The site on NusG, a transcription termination/antitermination protein from Thiohalocapsa, posed a problem of mixed chemistry. Aromatic and aliphatic side chains lay among arginines and polar groups, so a binder had to cover greasy surface without stranding the charges and hydrogen-bonding groups beside it. The binder was a nanobody, numbered here sequentially along its chain, as is the target. All structures were modelled, and every effect on binding was judged from the predicted interface rather than measured.

Target sequence: MSERLRWHVVRTKPRQETIALTNLQRQGYETFLPQYRTTIGKRRKPATVPLFPGYIFVGIQPAQQAYDPIRSTFGTLGLVRFGDRIPALPQHIIDTLRERERRILHPQATHFAPGDTVLIVDGPFAGLNGIFQVASGSERVRILLDLLGRTVTATVDKANIAPRP

Starting nanobody: QVQLVESGGGLVQAGGSLRLSCAASGYTSSINVMGWFRQAPGKEREGVAAMNLVIDFTLYADSVKGRFTISRDKGKNTVYLQMDSLKPEDTATYYCAASTSPFFEDEFDHWGQGTQVTVSS

Co-folded model of the target and the binder:
Amino acid sequence: MSERLRWHVVRTKPRQETIALTNLQRQGYETFLPQYRTTIGKRRKPATVPLFPGYIFVGIQPAQQAYDPIRSTFGTLGLVRFGDRIPALPQHIIDTLRERERRILHPQATHFAPGDTVLIVDGPFAGLNGIFQVASGSERVRILLDLLGRTVTATVDKANIAPRP
Amino acid sequence: QVQLVESGGGLVQAGGSLRLSCAASGYTSSINVMGWFRQAPGKEREGVAAMNLVIDFTLYADSVKGRFTISRDKGKNTVYLQMDSLKPEDTATYYCAASTSPFFEDEFDHWGQGTQVTVSS
């Protein structure tokens, strides 16, 4: 078997994650845009949105593919860097994110225990971490959040939280 | 509104070890990345290590890989830099930094005041 994919993070233009994804796929790159379902705007319309707004994952075969075309791809702003390095994510992180996305998009009975750390994927607290407390009926859960240095309790749909890695 | 406080700097002989700590306080719920940077006199500030707090992914500058380890306390807004096998070239002011971006981006939003690390030969 040849070389494994090297996974990197690509910054996209605002709200152009899908455009960037499609354009990179056309060039033969492996791509991954984790998403979740939510409601957006004051009218609370249903939507599927990126889990990490402004970012996508790109898998590169370094022996067969160049890095330079990614920077000039419509919808992208470039590869995410740390200093002079372009960080590579281990494959298992990508695999974990794919599995967690599958659970978020296809809500199933997910068993959380009190004290579990969860990621909030919908609502005004989307992107925040919380501590699972208790199920509140079949479809909702109570979680603890740290907001502005205060602990607050929020009740959210069970389908709108995911396990932390 | 986010305050970062470093500690653990000091003077150490080459080959020795230090452990830096960075405590974050204030509005910390939107912080996704914490990291360590350093600056020696007359040099540009450089990234040393960083950690994505959402997926527990870490990375290191090549010059410190295998010698430095970034870690954190679960449930706390504190990250650590364990520095082993220290060399005189590691002498610098070390800064803690934090970002609201979900990944390692060009600009970190919050910075500590720095702590001096001096490694004598």

At the outset, the binder's CDR3 lay against target Val9, Phe52, Tyr55 and Phe57, with binder Glu105 paired to target Arg11. CDR2 reached target Phe82 and the stretch from Pro87 to Ile93, while framework Asp62 formed a salt bridge with target Arg85. Each step edited the best design so far, called the current lead.

## Step 1: Phe104Val/Glu105Asp

Phe104Val/Glu105Asp, in CDR3, gave neither a better nor a poorer predicted binder, so the starting design remained the current lead. Position 104 traded target Pro87 for Phe82. The shorter Asp105 lost the salt bridge to target Arg11 and the hydrogen bond to Tyr55. New contacts, including a backbone hydrogen bond between binder Asp106 and target Arg81, may have compensated.

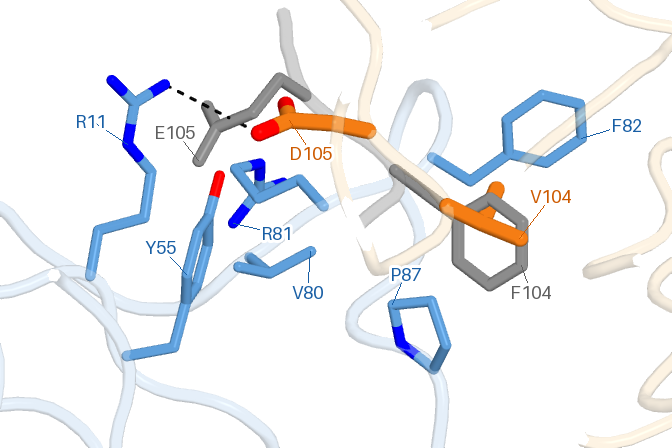
Phe104Val/Glu105Asp near target Arg11, Tyr55, Phe82 and Pro87, with old side chains gray, new ones orange and target residues blue. Only one of the repeated predictions is pictured each time, with dashes for its possible hydrogen bonds; a bond that most other predictions lack is treated as absent in the text.

## Step 2: Tyr27Val/Val54Tyr

Tyr27Val/Val54Tyr produced a better predicted binder, which became the current lead. In CDR1, Val27 gave up the tyrosine's packing against target Leu148. In CDR2, where valine had only grazed the target, Tyr54 reached its Thr117 and Asn129. Binder Ser29 and Asn32 also gained hydrogen bonds to that asparagine. This polar network plausibly helped, though neither edit was tested alone.

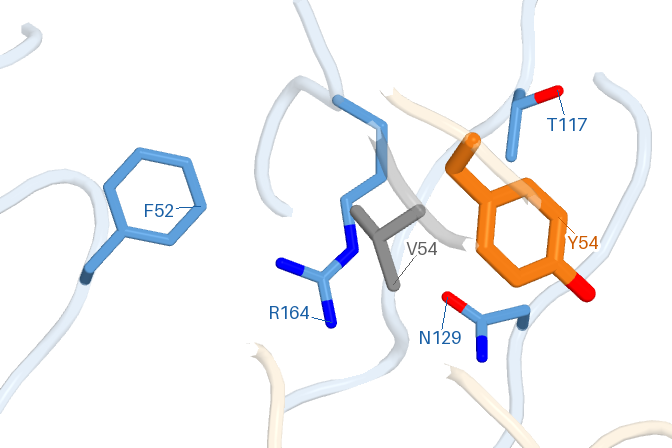
Val54Tyr with target Phe52, Thr117, Asn129 and Arg164.

## Step 3: Pro102Phe

With Pro102Phe, the design was a better predicted binder and took over as the current lead. The CDR3 proline had rested on target Tyr55, whereas phenylalanine lay against Phe52 and Arg164. An aromatic face suits both a neighbouring ring and arginine's flat guanidinium group, which probably contributed. Binder Tyr54 also gained a hydrogen bond to target Asn129.

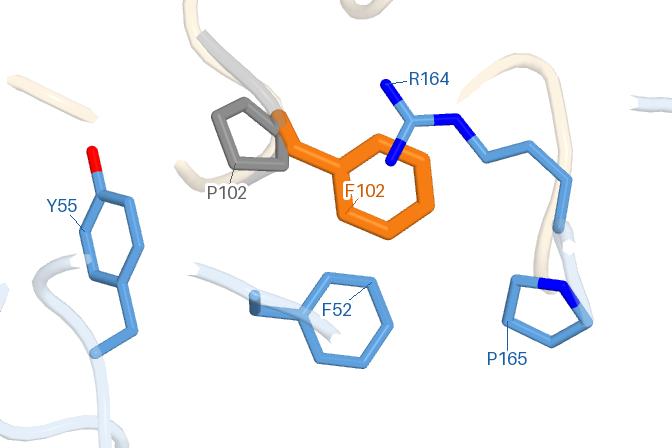
Pro102Phe among target Phe52, Tyr55, Arg164 and Pro165.

## Step 4: Phe103Leu

Phe103Leu made a poorer predicted binder and was dropped. This CDR3 phenylalanine had nestled among target Val9, Phe52, Tyr55 and Phe57, and leucine kept only Tyr55. In this pose, the smaller side chain apparently left the hydrophobic cluster underfilled.

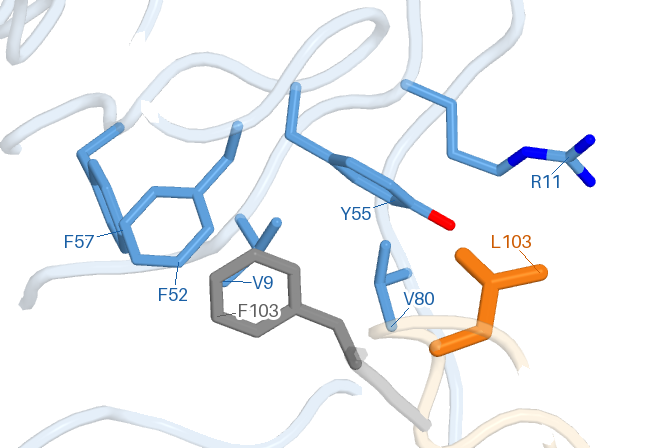
Phe103Leu beside target Val9, Phe52, Tyr55 and Phe57.

## Step 5: Phe57Trp

A better predicted binder came from Phe57Trp, and the edit was carried forward. The CDR2 phenylalanine had covered target Pro87, Ala88, Leu89, Pro90 and Ile93. Tryptophan kept these, reached Val9 and hydrogen-bonded to the backbone of Ala88. Indole offers a broader nonpolar face and an NH donor, a likely match for a greasy patch with an accessible backbone carbonyl.

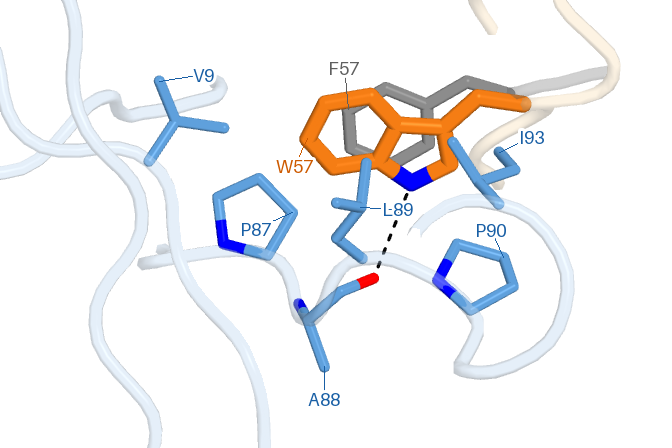
Phe57Trp with target Val9, Pro87, Ala88, Leu89, Pro90 and Ile93.

## Step 6: Phe102Tyr/Phe103Met

Phe102Tyr/Phe103Met yielded a poorer predicted binder, leaving the current lead in place. Tyr102 kept target Phe52 and Arg164 but exchanged Pro165 for Pro53 and Tyr55, while Met103 touched the same residues as phenylalanine had. Binder Asp56 lost its hydrogen bond to target His92, and binder Trp57 left target Pro90. An added hydroxyl or a more flexible chain could have carried a cost, but the pair could not be separated.

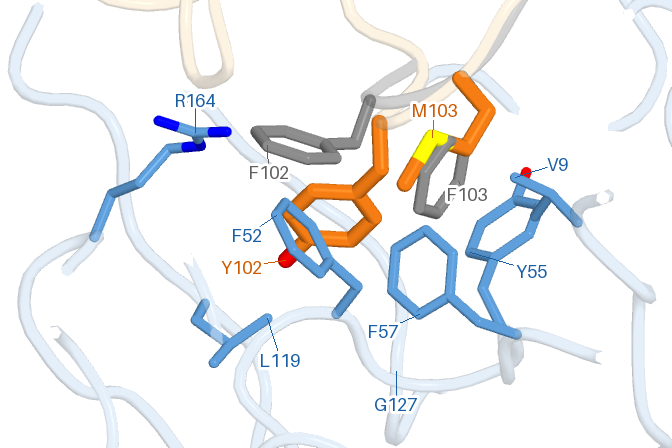
Phe102Tyr/Phe103Met near target Phe52, Tyr55, Phe57 and Arg164, with the old binder laid onto the new pose.

## Step 7: Ile55Phe

The Ile55Phe variant was a poorer predicted binder and was set aside. The CDR2 isoleucine had touched target Ile93 and Pro165, and the ring added Phe52 and Leu97. However, binder Tyr54 lost its hydrogen bond to target Asn129, and binder Asp56 its bond to target His92. The extra bulk seems to have been accommodated at the neighbours' expense.

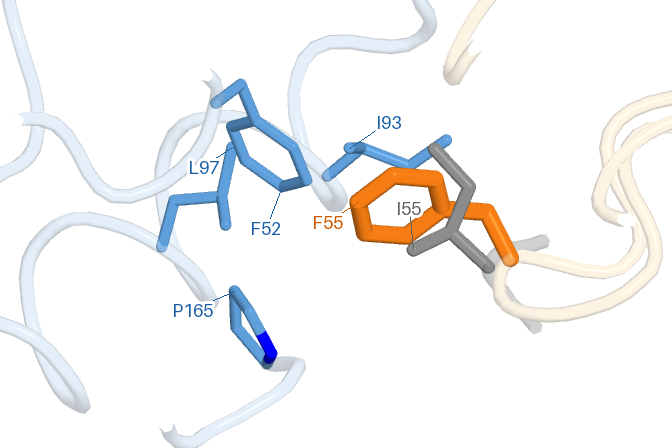
Ile55Phe among target Phe52, Ile93, Leu97 and Pro165.

## Step 8: Phe103Val

Phe103Val resulted in a much poorer predicted binder and was discarded. Valine retained target Val9 and Tyr55 but lost Phe52, Phe57 and Val80. Although hydrophobic, this short, branched side chain probably lacked the reach to span the cluster.

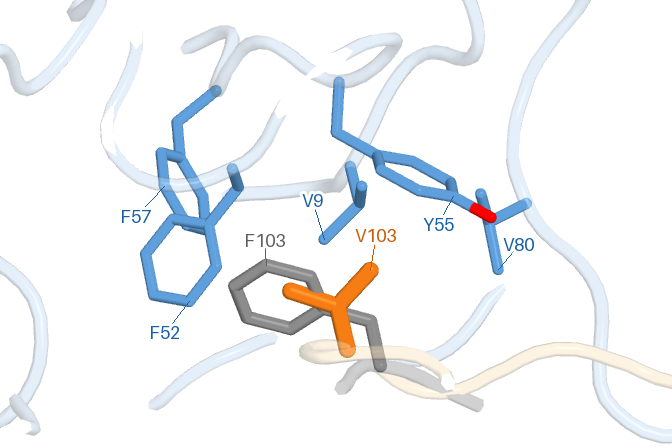
Phe103Val with target Val9, Phe52, Tyr55, Phe57 and Val80.

## Step 9: Asp56Phe/Leu59Met

After Asp56Phe/Leu59Met, both in CDR2, the design was about as good a predicted binder as the current lead, which stayed. Phe56 surrendered the hydrogen bond to target His92 and found no steady partner. Met59 kept target Phe82 and Pro87 and added Arg85. Either the His92 bond mattered little or the new packing offset its loss.

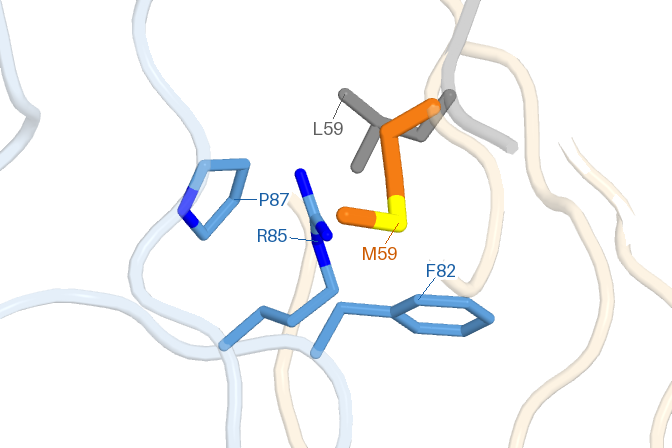
Leu59Met beside target Phe82, Arg85 and Pro87.

## Step 10: Phe104Leu

Phe104Leu left predicted binding essentially unchanged and was not kept. The phenylalanine had by now only brushed target Val80 and Arg81, and leucine was similarly peripheral. Binder Asp106 gained packing on target Phe82 and a hydrogen bond to the Gly83 backbone, without evident benefit. With so little engagement, position 104 apparently did not need a ring.

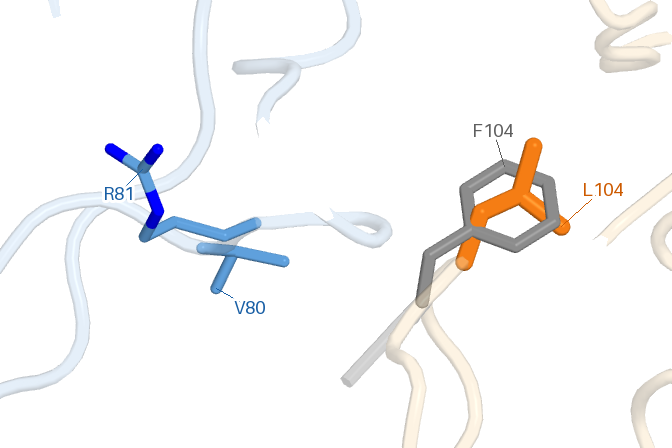
Phe104Leu near target Val80 and Arg81.

## Step 11: Tyr54Leu

Tyr54Leu gave a comparable predicted binder, and the current lead kept its tyrosine. Leucine abandoned target Thr117 and Asn129, hydrogen bond included, and settled against Arg164. Meanwhile binder Phe102 gained target Pro53 and Tyr55. The tyrosine's polar contact therefore appeared replaceable by packing nearby.

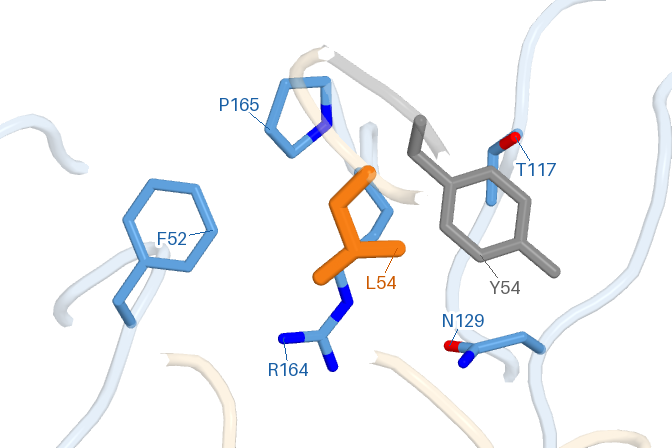
Tyr54Leu with target Phe52, Thr117, Asn129 and Arg164.

## Step 12: Phe103Leu/Glu105Asp

Combining Phe103Leu/Glu105Asp made a poorer predicted binder, and neither edit was retained. Leu103 held the aromatic cluster this time but lost target Val80. Asp105 preserved the salt bridge to target Arg11, though not the packing against it or the hydrogen bond to Tyr55. Binder Ile55 and Trp57 also shed contacts. Shortening both CDR3 side chains may have loosened the wider fit.

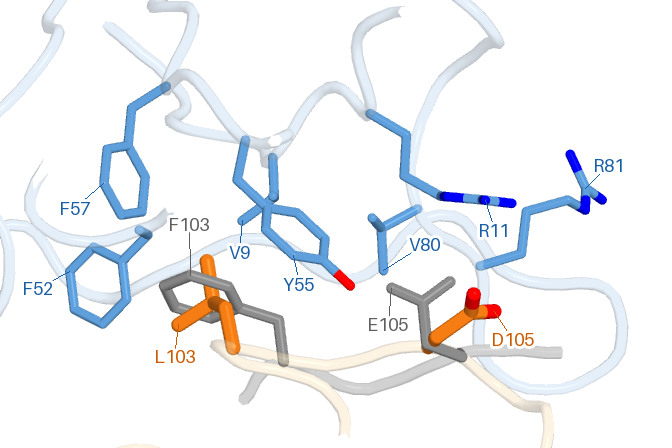
Phe103Leu/Glu105Asp near target Val9, Arg11, Phe52, Tyr55, Phe57 and Val80.

## Step 13: Leu59Ile

Leu59Ile was neither a better nor a poorer predicted binder, so leucine stayed. Both isomers lay against target Phe82 and Pro87, suggesting that this patch was indifferent to where a medium-sized aliphatic chain branched.

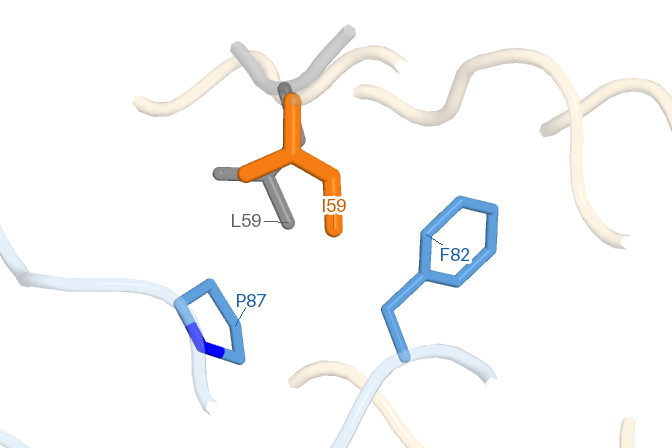
Leu59Ile with target Phe82 and Pro87.

## Step 14: Phe102Gly

Phe102Gly led to a poorer predicted binder and went no further. Packing against target Phe52, Arg164 and Pro165 vanished, leaving only a glancing contact with Tyr55. The pose shifted, and binder Ser29 lost hydrogen bonds to the backbones of target Asn129 and Asp146. Removing the ring and freeing the loop probably deprived the binder of an anchor.

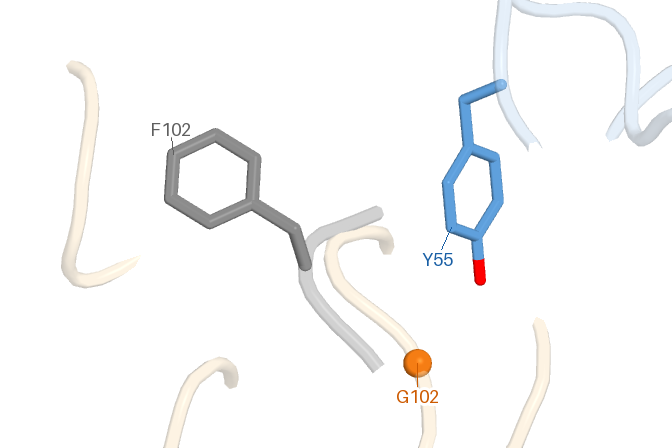
Phe102Gly near target Tyr55, with the old binder laid onto the new pose.

## Step 15: Leu59Trp/Phe102Tyr

A much poorer predicted binder resulted from Leu59Trp/Phe102Tyr, and the current lead stood. Trp59 added target Arg85 to Phe82 and Pro87, while Tyr102 rearranged its contacts as in step 6. Hydrogen bonds from binder Tyr54 and Asp56 to target Asn129 and His92 disappeared. Crowding at 59 or the hydroxyl at 102 might have been responsible, but the contacts did not explain so large a decline.

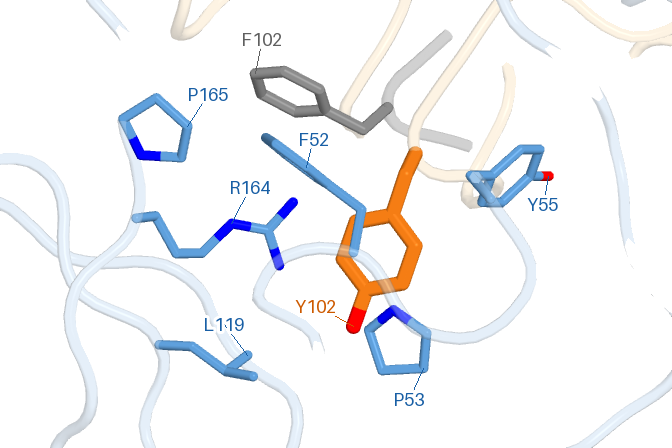
Phe102Tyr among target Phe52, Pro53, Tyr55, Arg164 and Pro165.

## Step 16: Asn32Tyr/Trp57Leu

Asn32Tyr/Trp57Leu was a far poorer predicted binder and was not adopted. In CDR1, Tyr32 kept a hydrogen bond to target Arg164 but lost the one to Asn129. Leu57 held only target Leu89 and Pro90, forfeiting the broader packing and the Ala88 backbone bond. The pose shifted, and binder Ser29 lost contacts too. The result was consistent with a preference for indole at 57, although Tyr32 may have contributed.

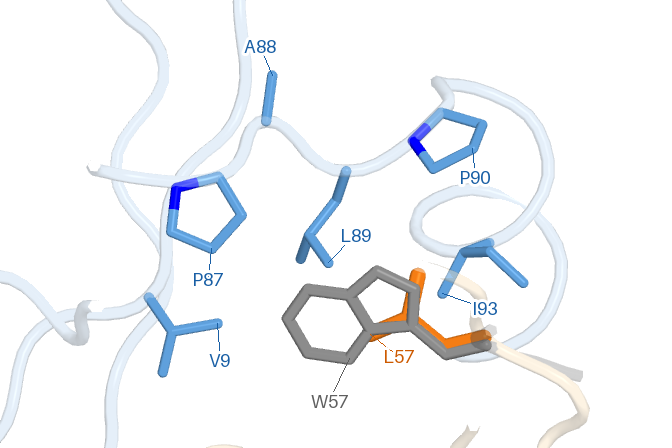
Trp57Leu with target Val9, Pro87, Ala88, Leu89, Pro90 and Ile93.

## Step 17: Ser30Leu/Phe103Leu

Ser30Leu/Phe103Leu gave a better predicted binder, which became the current lead. In CDR1, serine had merely skimmed target Gly127 and Leu128, whereas Leu30 lay against Asn129, Gly130 and Ile131. Leu103 kept target Val9, Phe52, Tyr55 and Phe57, losing Val80. The pose shifted: binder Ser29 released target Asn129, while binder Tyr54 and Ile55 gained target Phe52. Since Leu103 had featured in poorer designs in steps 4 and 12, the new CDR1 packing and altered pose offer a plausible explanation, though Ser30Leu was never tested alone.

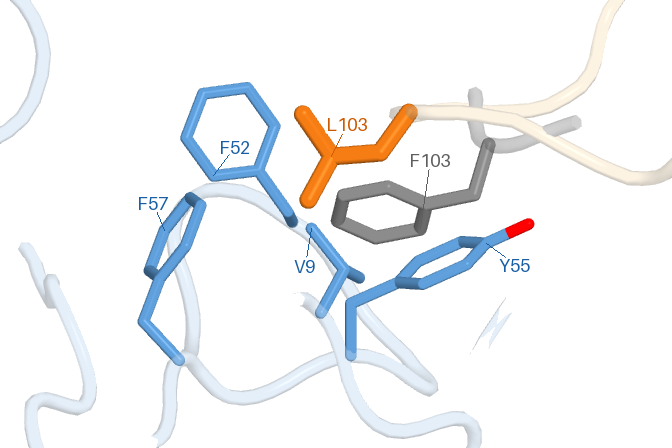
Phe103Leu among target Val9, Phe52, Tyr55 and Phe57, with the old binder laid onto the new pose.

## What the predictions favor

The best design overall came from step 17 and carried Tyr27Val/Ser30Leu/Val54Tyr/Phe57Trp/Pro102Phe/Phe103Leu. It was a far better predicted binder than the starting nanobody, with a confidently modelled interface.

Final nanobody: QVQLVESGGGLVQAGGSLRLSCAASGVTSLINVMGWFRQAPGKEREGVAAMNLYIDWTLYADSVKGRFTISRDKGKNTVYLQMDSLKPEDTATYYCAASTSFLFEDEFDHWGQGTQVTVSS

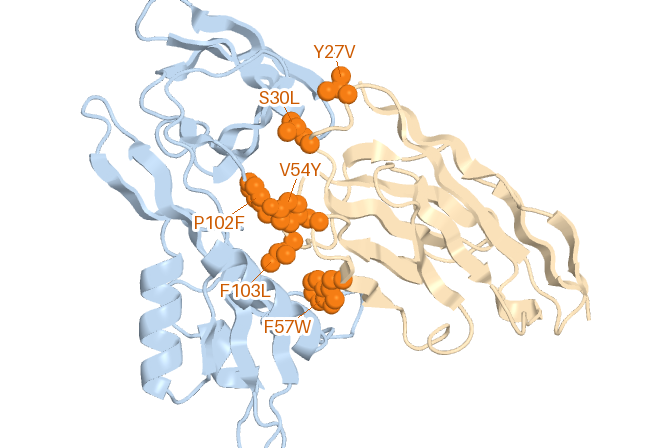
The whole final complex, with the target pale blue, the binder pale orange and side chains that differ from the start as orange spheres.

The predictions most clearly favored aromatic anchors at binder positions 57 and 102, each supported by a single edit. Tryptophan at 57 covered target Val9 and the patch from Pro87 to Ile93 while bonding to the Ala88 backbone. Phenylalanine at 102 lay against target Phe52 and Arg164. Binder position 103 called for a substantial hydrophobe among target Val9, Phe52, Tyr55 and Phe57: phenylalanine in the earlier pose, or leucine when accompanied by Leu30 against target Asn129 to Ile131.

Around these, the favored design kept medium-sized aliphatic residues at binder positions 55 and 59, with its Glu105 and Asp62 facing target Arg11 and Arg85, although the need for those salt bridges was not established. Binder positions 54 and 104 accepted either a ring or leucine.

The predictions argued against valine at binder position 103, glycine at 102 and phenylalanine at 55. Tyrosine at 32 or 102, methionine at 103, tryptophan at 59 and leucine at 57 appeared only in poorer pairs, so they warrant caution rather than individual blame. Overall, the modelled site favored side chains that filled its hydrophobic patches without displacing their neighbours.